The target is a P-II family nitrogen regulator from Mycoplasmatota.

Target sequence: MVNLVIVLNKQEYLDDILTVLVENNVKGATIIDSQGMGSAIVSGDYRNIPLFGSLRNIIHDKHPYSKTIFTVVKEEIVEDLIKAIKDIFPEKKPGIGFMFTMPVNNIYLLDK

Starting nanobody, numbered sequentially along the chain: EVQLVESGGGLVQAGGSLRLSCVASGITSPSLRMAWYRQPPGNERDWVATINLFGTRYADSVKGRFTVSRDNAKNTLYLQMNSLEPEDTATYYCWDQKNKIWGQGTLVTVSS

Modelled complex:
């Protein structure tokens, strides 16, 4: 089992991602409101922070809030699922987000 | 085999309206992910609108003028196009995103 984590900066695509999960028989996912470092810098008063290359790129980012979605899936479907999620985006646009996987050792249901 | 057939295209004056239909055949259930694209003369296909399980999304150029809907009992996707402009002149295609199937297209010509 793996945990697929999706950090989505362009929230208009949330419904597309959830539709792909349903199509692939994913039984559930957790969606949380999240904020990236770039959004925190822009919304705060960070005028005293030196602007180096990586910080300059972060300040240029105009995505104040994100959704972070995670779902535990079988390893055998995860690559097909990632491909289906990537196919949502018919044009390469900057700032969509990213995905990663983590191994899951055990799952304990709270109703059992 | 899945086939998509568009209809409802034609010649219309600027400010007018058209309703396009896309009938799907060879499927046992409606696709959860459908879209409309258009190809202006001499150009590549551009995304127009997407419908998924939870809602719809539109290209900025058509927001407020175009509405996508579907009738699952008829396996039919619709595109209602209002306030048409000469820039809307194109061949319109429906797209099944899951099965990666294009329709044959229907020509819409908007005269000034």

Every structure and binding outcome here comes from computation, not experiment.

Candidate 1 makes the binder edits L53F and R57L. In CDR2, L53 rests against target T19 and V22, while R57 lies against target E12 and Y13 and forms a salt bridge with D16. Swap in this pair and the binder is predicted to bind about like the starting design, which remains the running best. F53 keeps a backbone hydrogen bond to T19 but loses V22, and L57 cannot bridge to D16. Binder R33 picks up that bridge, which may compensate.

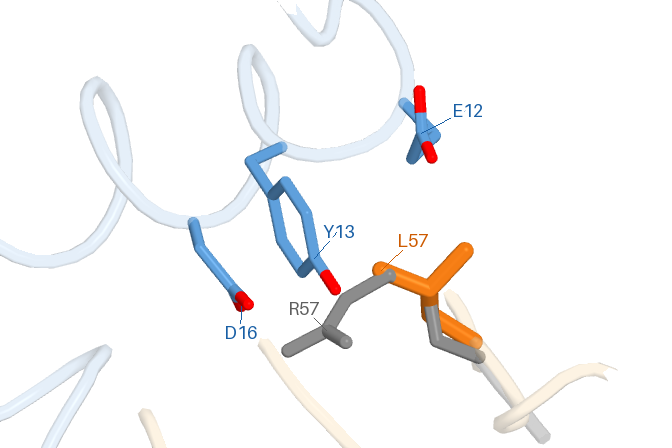
R57L beside target E12, Y13 and D16, with the old side chain gray, the new one orange and target residues blue. Only one of the repeated predictions is pictured each time, with dashes for its possible hydrogen bonds; only those that persist from model to model count as bonds in the text.

Candidate 2 combines R33N, L53A and R57A. Besides the CDR2 contacts above, these edits affect R33 in CDR1, which touches target T19 and V20 and pairs with the charge of E23. Predicted binding goes sharply down, and the edits are dropped. The binder cannot be placed reliably, perhaps because shortening all these side chains leaves too little surface against the target helix.

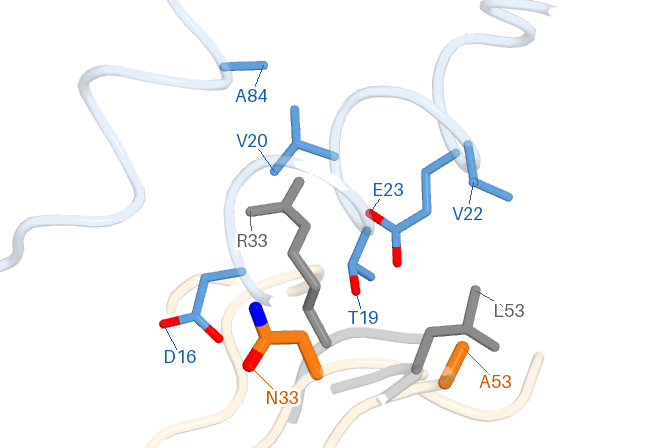
R33N and L53A with target D16, T19, V20, V22 and E23.

Candidate 3 tries R33S and L53S, replacing the residues that cover target T19, V20, V22 and E23. The pair likely makes a far looser binder than the running best and is discarded. Again no dependable binding position emerges. Small, polar serines are probably poor cover for the valines, though neither edit can be blamed alone.

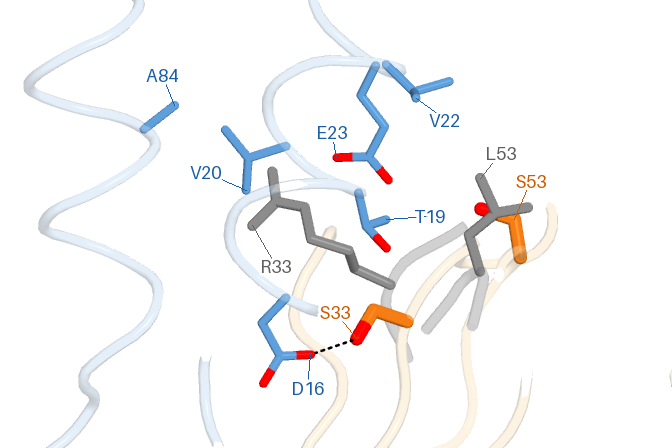
R33S and L53S with target T19, V20, V22 and E23.

Candidate 4 is R33Y alone, at the arginine that bridges to target E23. With tyrosine swapped in, the predicted binder ends up stronger and becomes the running best. Y33 lies against target D16, and the backbones of binder L32 and Y33 hydrogen-bond to E23. L32 also shifts from target T19 to V22, and framework Y37 reaches target P90. The neutral ring seems to allow a fit worth more than the lost salt bridge.

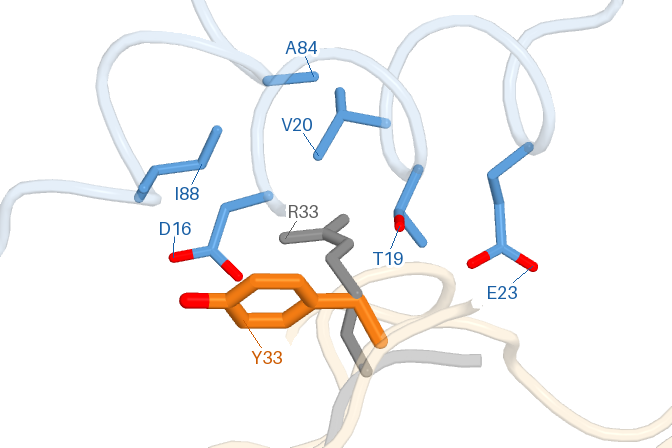
R33Y among target D16, T19, V20, E23 and I88.

Candidate 5 carries T50V and F54L in CDR2. T50 only grazes target D16, whereas F54 sits against target D15 and L18. Computed binding goes down, so the running best stands. V50 is just as marginal, but L54 loses L18, and the Y33 backbone bond to E23 disappears. Leucine's shorter reach is a plausible cause, although the edits are not separated here.

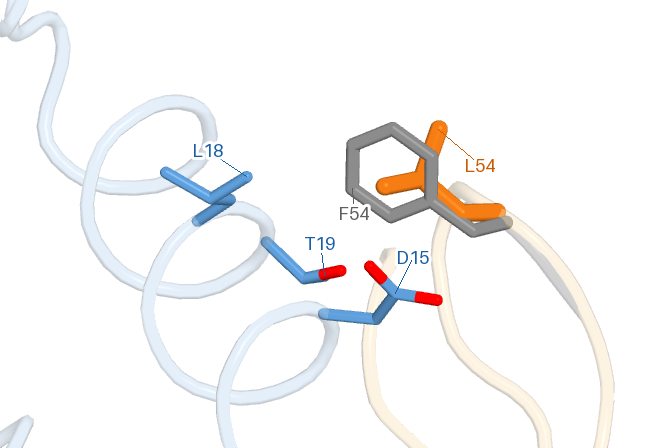
F54L near target D15, L18 and T19.

Candidate 6 introduces S31P and L53P. S31 in CDR1 brushes target E23, and L53 meets target T19 through both side chain and backbone. The binder is expected to be much looser, and neither edit is kept. Its placement is too uncertain to read contacts from. Proline restricts loop shape and has no backbone NH to donate, so either loop could be disturbed.

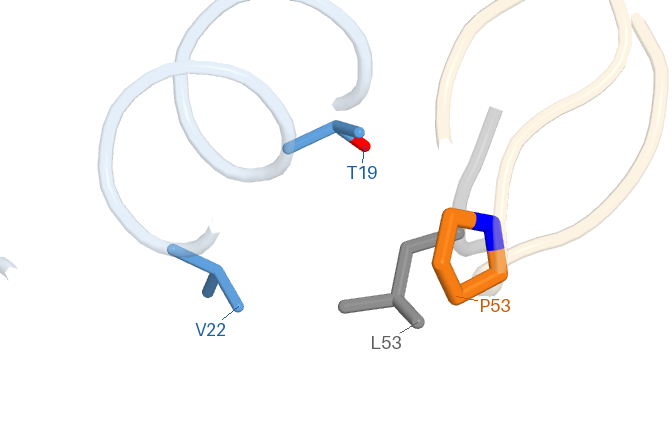
L53P near target T19 and V22.

Candidate 7 is L53G, removing the side chain that lies on target T19 and V22. Swap in glycine and the modelled binder ends up far weaker, so leucine stays. The backbone bond to T19 survives, but the side-chain packing goes, along with binder L32's contact with V22 and the Y33 bond to E23. The backbone bond alone appears insufficient, and this spot probably needs hydrophobic bulk.

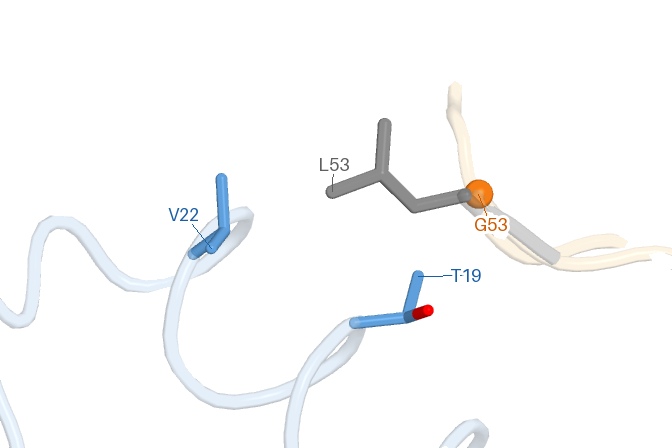
L53G near target T19 and V22.

Candidate 8 brings S31Y, L53V and K98N. S31 is at the edge of target E23, K98 in CDR3 leans on that glutamate, and L53 covers target T19 and V22. Predicted binding drops steeply, leaving the running best unchanged. No trustworthy complex results, so the cause is unclear. A shorter residue at 53 and the loss of a positive charge beside E23 could both contribute.

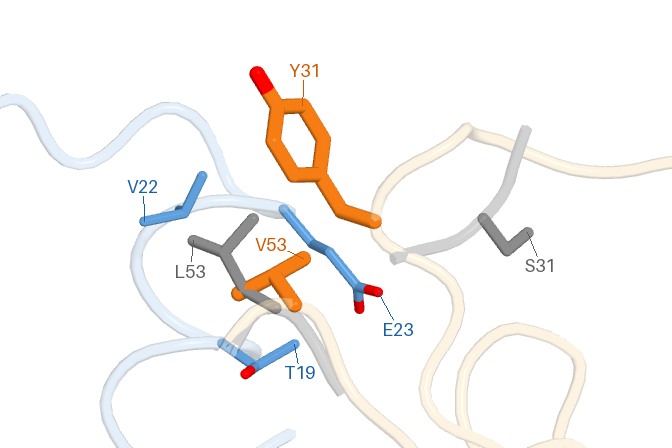
L53V and S31Y with target T19, V22 and E23.

Candidate 9 is F54V, replacing the ring that spans target D15 and L18. It likely makes a looser binder than the running best and is not carried forward. Like leucine, valine keeps D15 but misses L18, suggesting that reach matters as well as hydrophobicity. The Y33 bond to E23 and binder K100's salt bridge with target D87 also vanish.

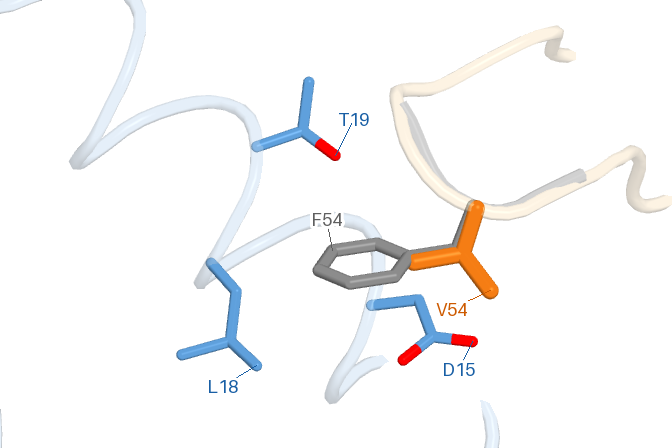
F54V near target D15, L18 and T19.

Candidate 10 combines Y33E, N52A and F54W. Y33 contacts target D16 and E23, F54 contacts D15 and L18, and N52 in CDR2 nestles against D15 and T19 while hydrogen-bonding to D16. With these swaps the predicted binder ends up much weaker, and all are rejected. Its position on the target is unresolved. Glutamate may be repelled by the acidic helix and alanine cannot make N52's hydrogen bond, while tryptophan's own effect is unknown.

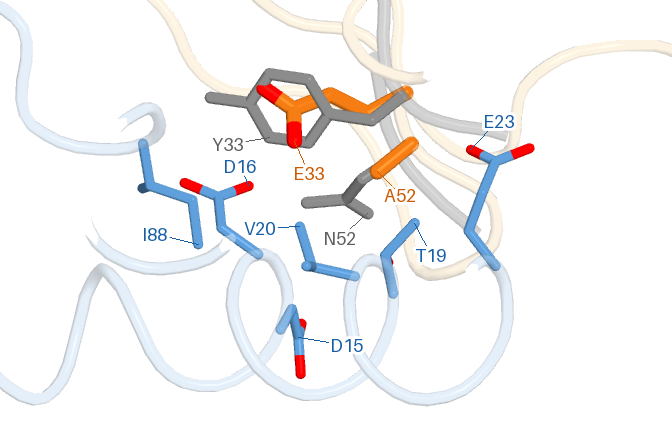
Y33E and N52A laid onto the earlier design's pose, with target D15, D16, T19 and E23.

Candidate 11 makes Q97H and K100R in CDR3. Q97 hydrogen-bonds to the backbone of target A84, and K100 forms the salt bridge with D87. Computed binding goes up, making this the running best. H97 keeps the bond and adds packing against V20, A84 and D87. R100 keeps the bridge, lies along target K83 and A84, and bonds to the D80 backbone. The broader contact plausibly outweighs the like charge of K83 and the loss of the Y33 bond to E23, though the credit cannot be divided.

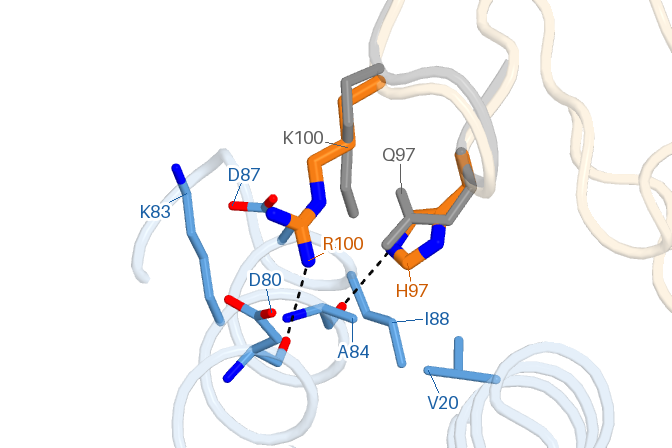
Q97H and K100R with target V20, D80, K83, A84 and D87.

Candidate 12 adds S29H and P30M in CDR1, together with H97L. S29 has no lasting target contact, P30 skims target E23, and H97 touches target V20, A84 and D87. The set likely gives a tighter binder and takes over as the running best. H29 and M30 remain peripheral, while L97 gives up the A84 hydrogen bond and extends to I88. Binder S31 gains a hydrogen bond to E23, and R100 lets go of D80 and A84. Leucine probably suits the hydrophobic patch, but the CDR1 edits may help too.

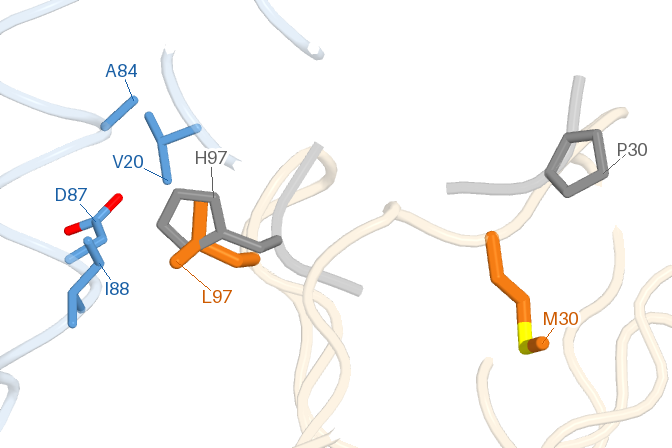
H97L and P30M, with target V20, A84, D87 and I88.

Candidate 13 is Y33R, restoring arginine where tyrosine now touches target D16 and I88. Swap it in and the binder is predicted to be far weaker, so tyrosine stays. R33 regains T19, V20 and the E23 salt bridge, but binder S31 and L32 lose their hydrogen bonds to E23, and L97 loses V20. Arginine seems to compete with its neighbors for the same target residues.

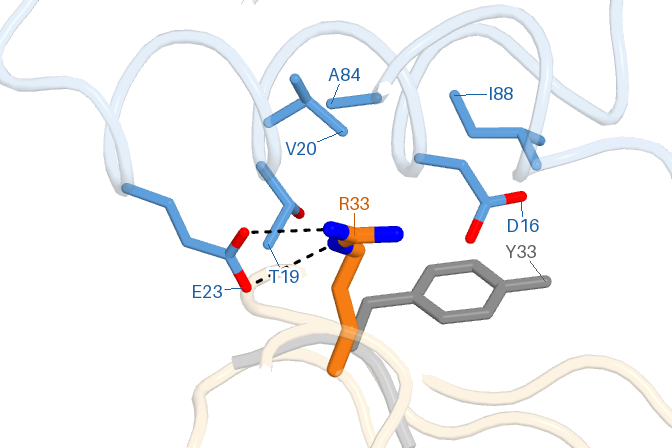
Y33R among target D16, T19, V20, E23 and I88.

Candidate 14 pairs Y33R, at that same D16 and I88 contact, with N99R at a CDR3 position that makes no stable target contact. Modelled binding again falls a long way, and both edits are dropped. R99 finds no steady partner, and R33 bridges to E23 while the S31 and L32 bonds again disappear. Binder W47 replaces Y37 at target P90. The extra charge apparently cannot offset losing tyrosine.

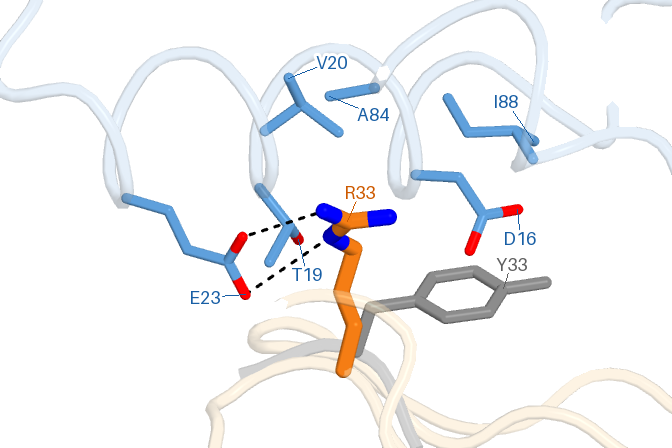
Y33R in candidate 14, with target D16, T19, V20, E23 and I88.

Candidate 15 is Y33N, another replacement for the ring against target D16 and I88. It likely makes a looser binder than the running best and is set aside, though the loss is smaller than with arginine. N33 bonds to the D16 backbone and touches T19, but misses I88. A small neutral residue seems to leave its neighbors' bonds intact without filling tyrosine's space.

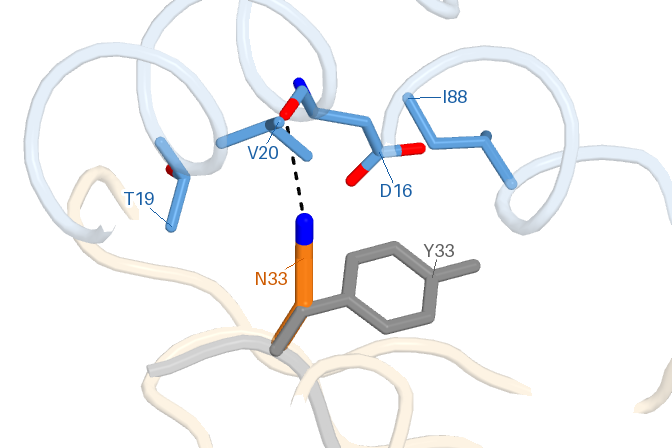
Y33N near target D16, T19, V20 and I88.

Candidate 16 combines L32M, Y33R and L97V. L32 lies against target E23 and bonds to it through its backbone, Y33 meets target D16 and I88, and L97 covers V20, A84, D87 and I88. The predicted binder ends up much weaker, and the running best holds. M32 touches T19, V22 and E23 without the backbone bond, R33 bridges to E23, and V97 has no consistent contact. Valine looks too short, but Y33R alone already brings a large predicted loss.

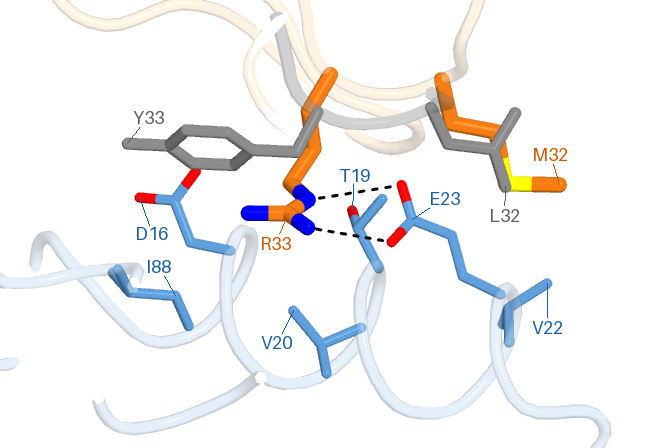
Y33R and L32M with target D16, T19, V20, V22, E23 and I88.

The overall best is candidate 12, which carries S29H, P30M, R33Y, Q97L and K100R. It has a confidently modelled interface and is predicted to bind far better than the start.

Final sequence: EVQLVESGGGLVQAGGSLRLSCVASGITHMSLYMAWYRQPPGNERDWVATINLFGTRYADSVKGRFTVSRDNAKNTLYLQMNSLEPEDTATYYCWDLKNRIWGQGTLVTVSS

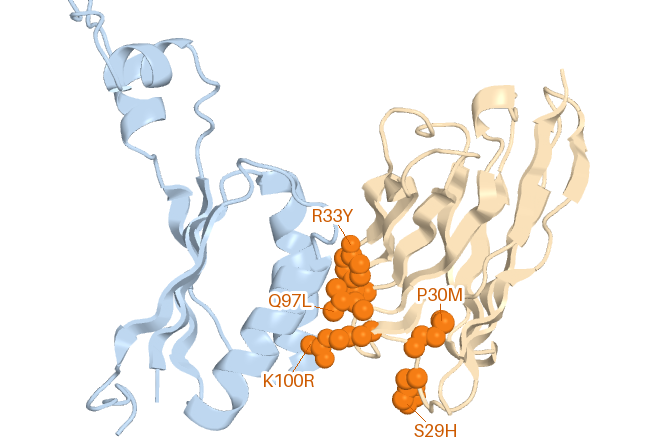
The final complex, with the target pale blue, the binder pale orange and side chains that differ from the start as orange spheres.

The predictions favor a binder that covers the hydrophobic spots on the target's helices and hydrogen-bonds to the acids around them. The clearest preferences are tyrosine at binder 33 against target D16 and I88, hydrophobic bulk at 53 over T19 and V22, and phenylalanine at 54 reaching L18. Leucine at 97 spans V20, A84 and I88, although it is never tested alone.

Around these, the favored design uses S31 and the L32 backbone to bond with target E23, K98 with N24, and N52 with D16. R57 and R100 form salt bridges with D16 and D87, though R57 may be replaceable. The predictions argue against small residues or proline at 53, shorter side chains at 54, and asparagine or especially arginine at 33, where a salt bridge to E23 appears to cost more than it gains.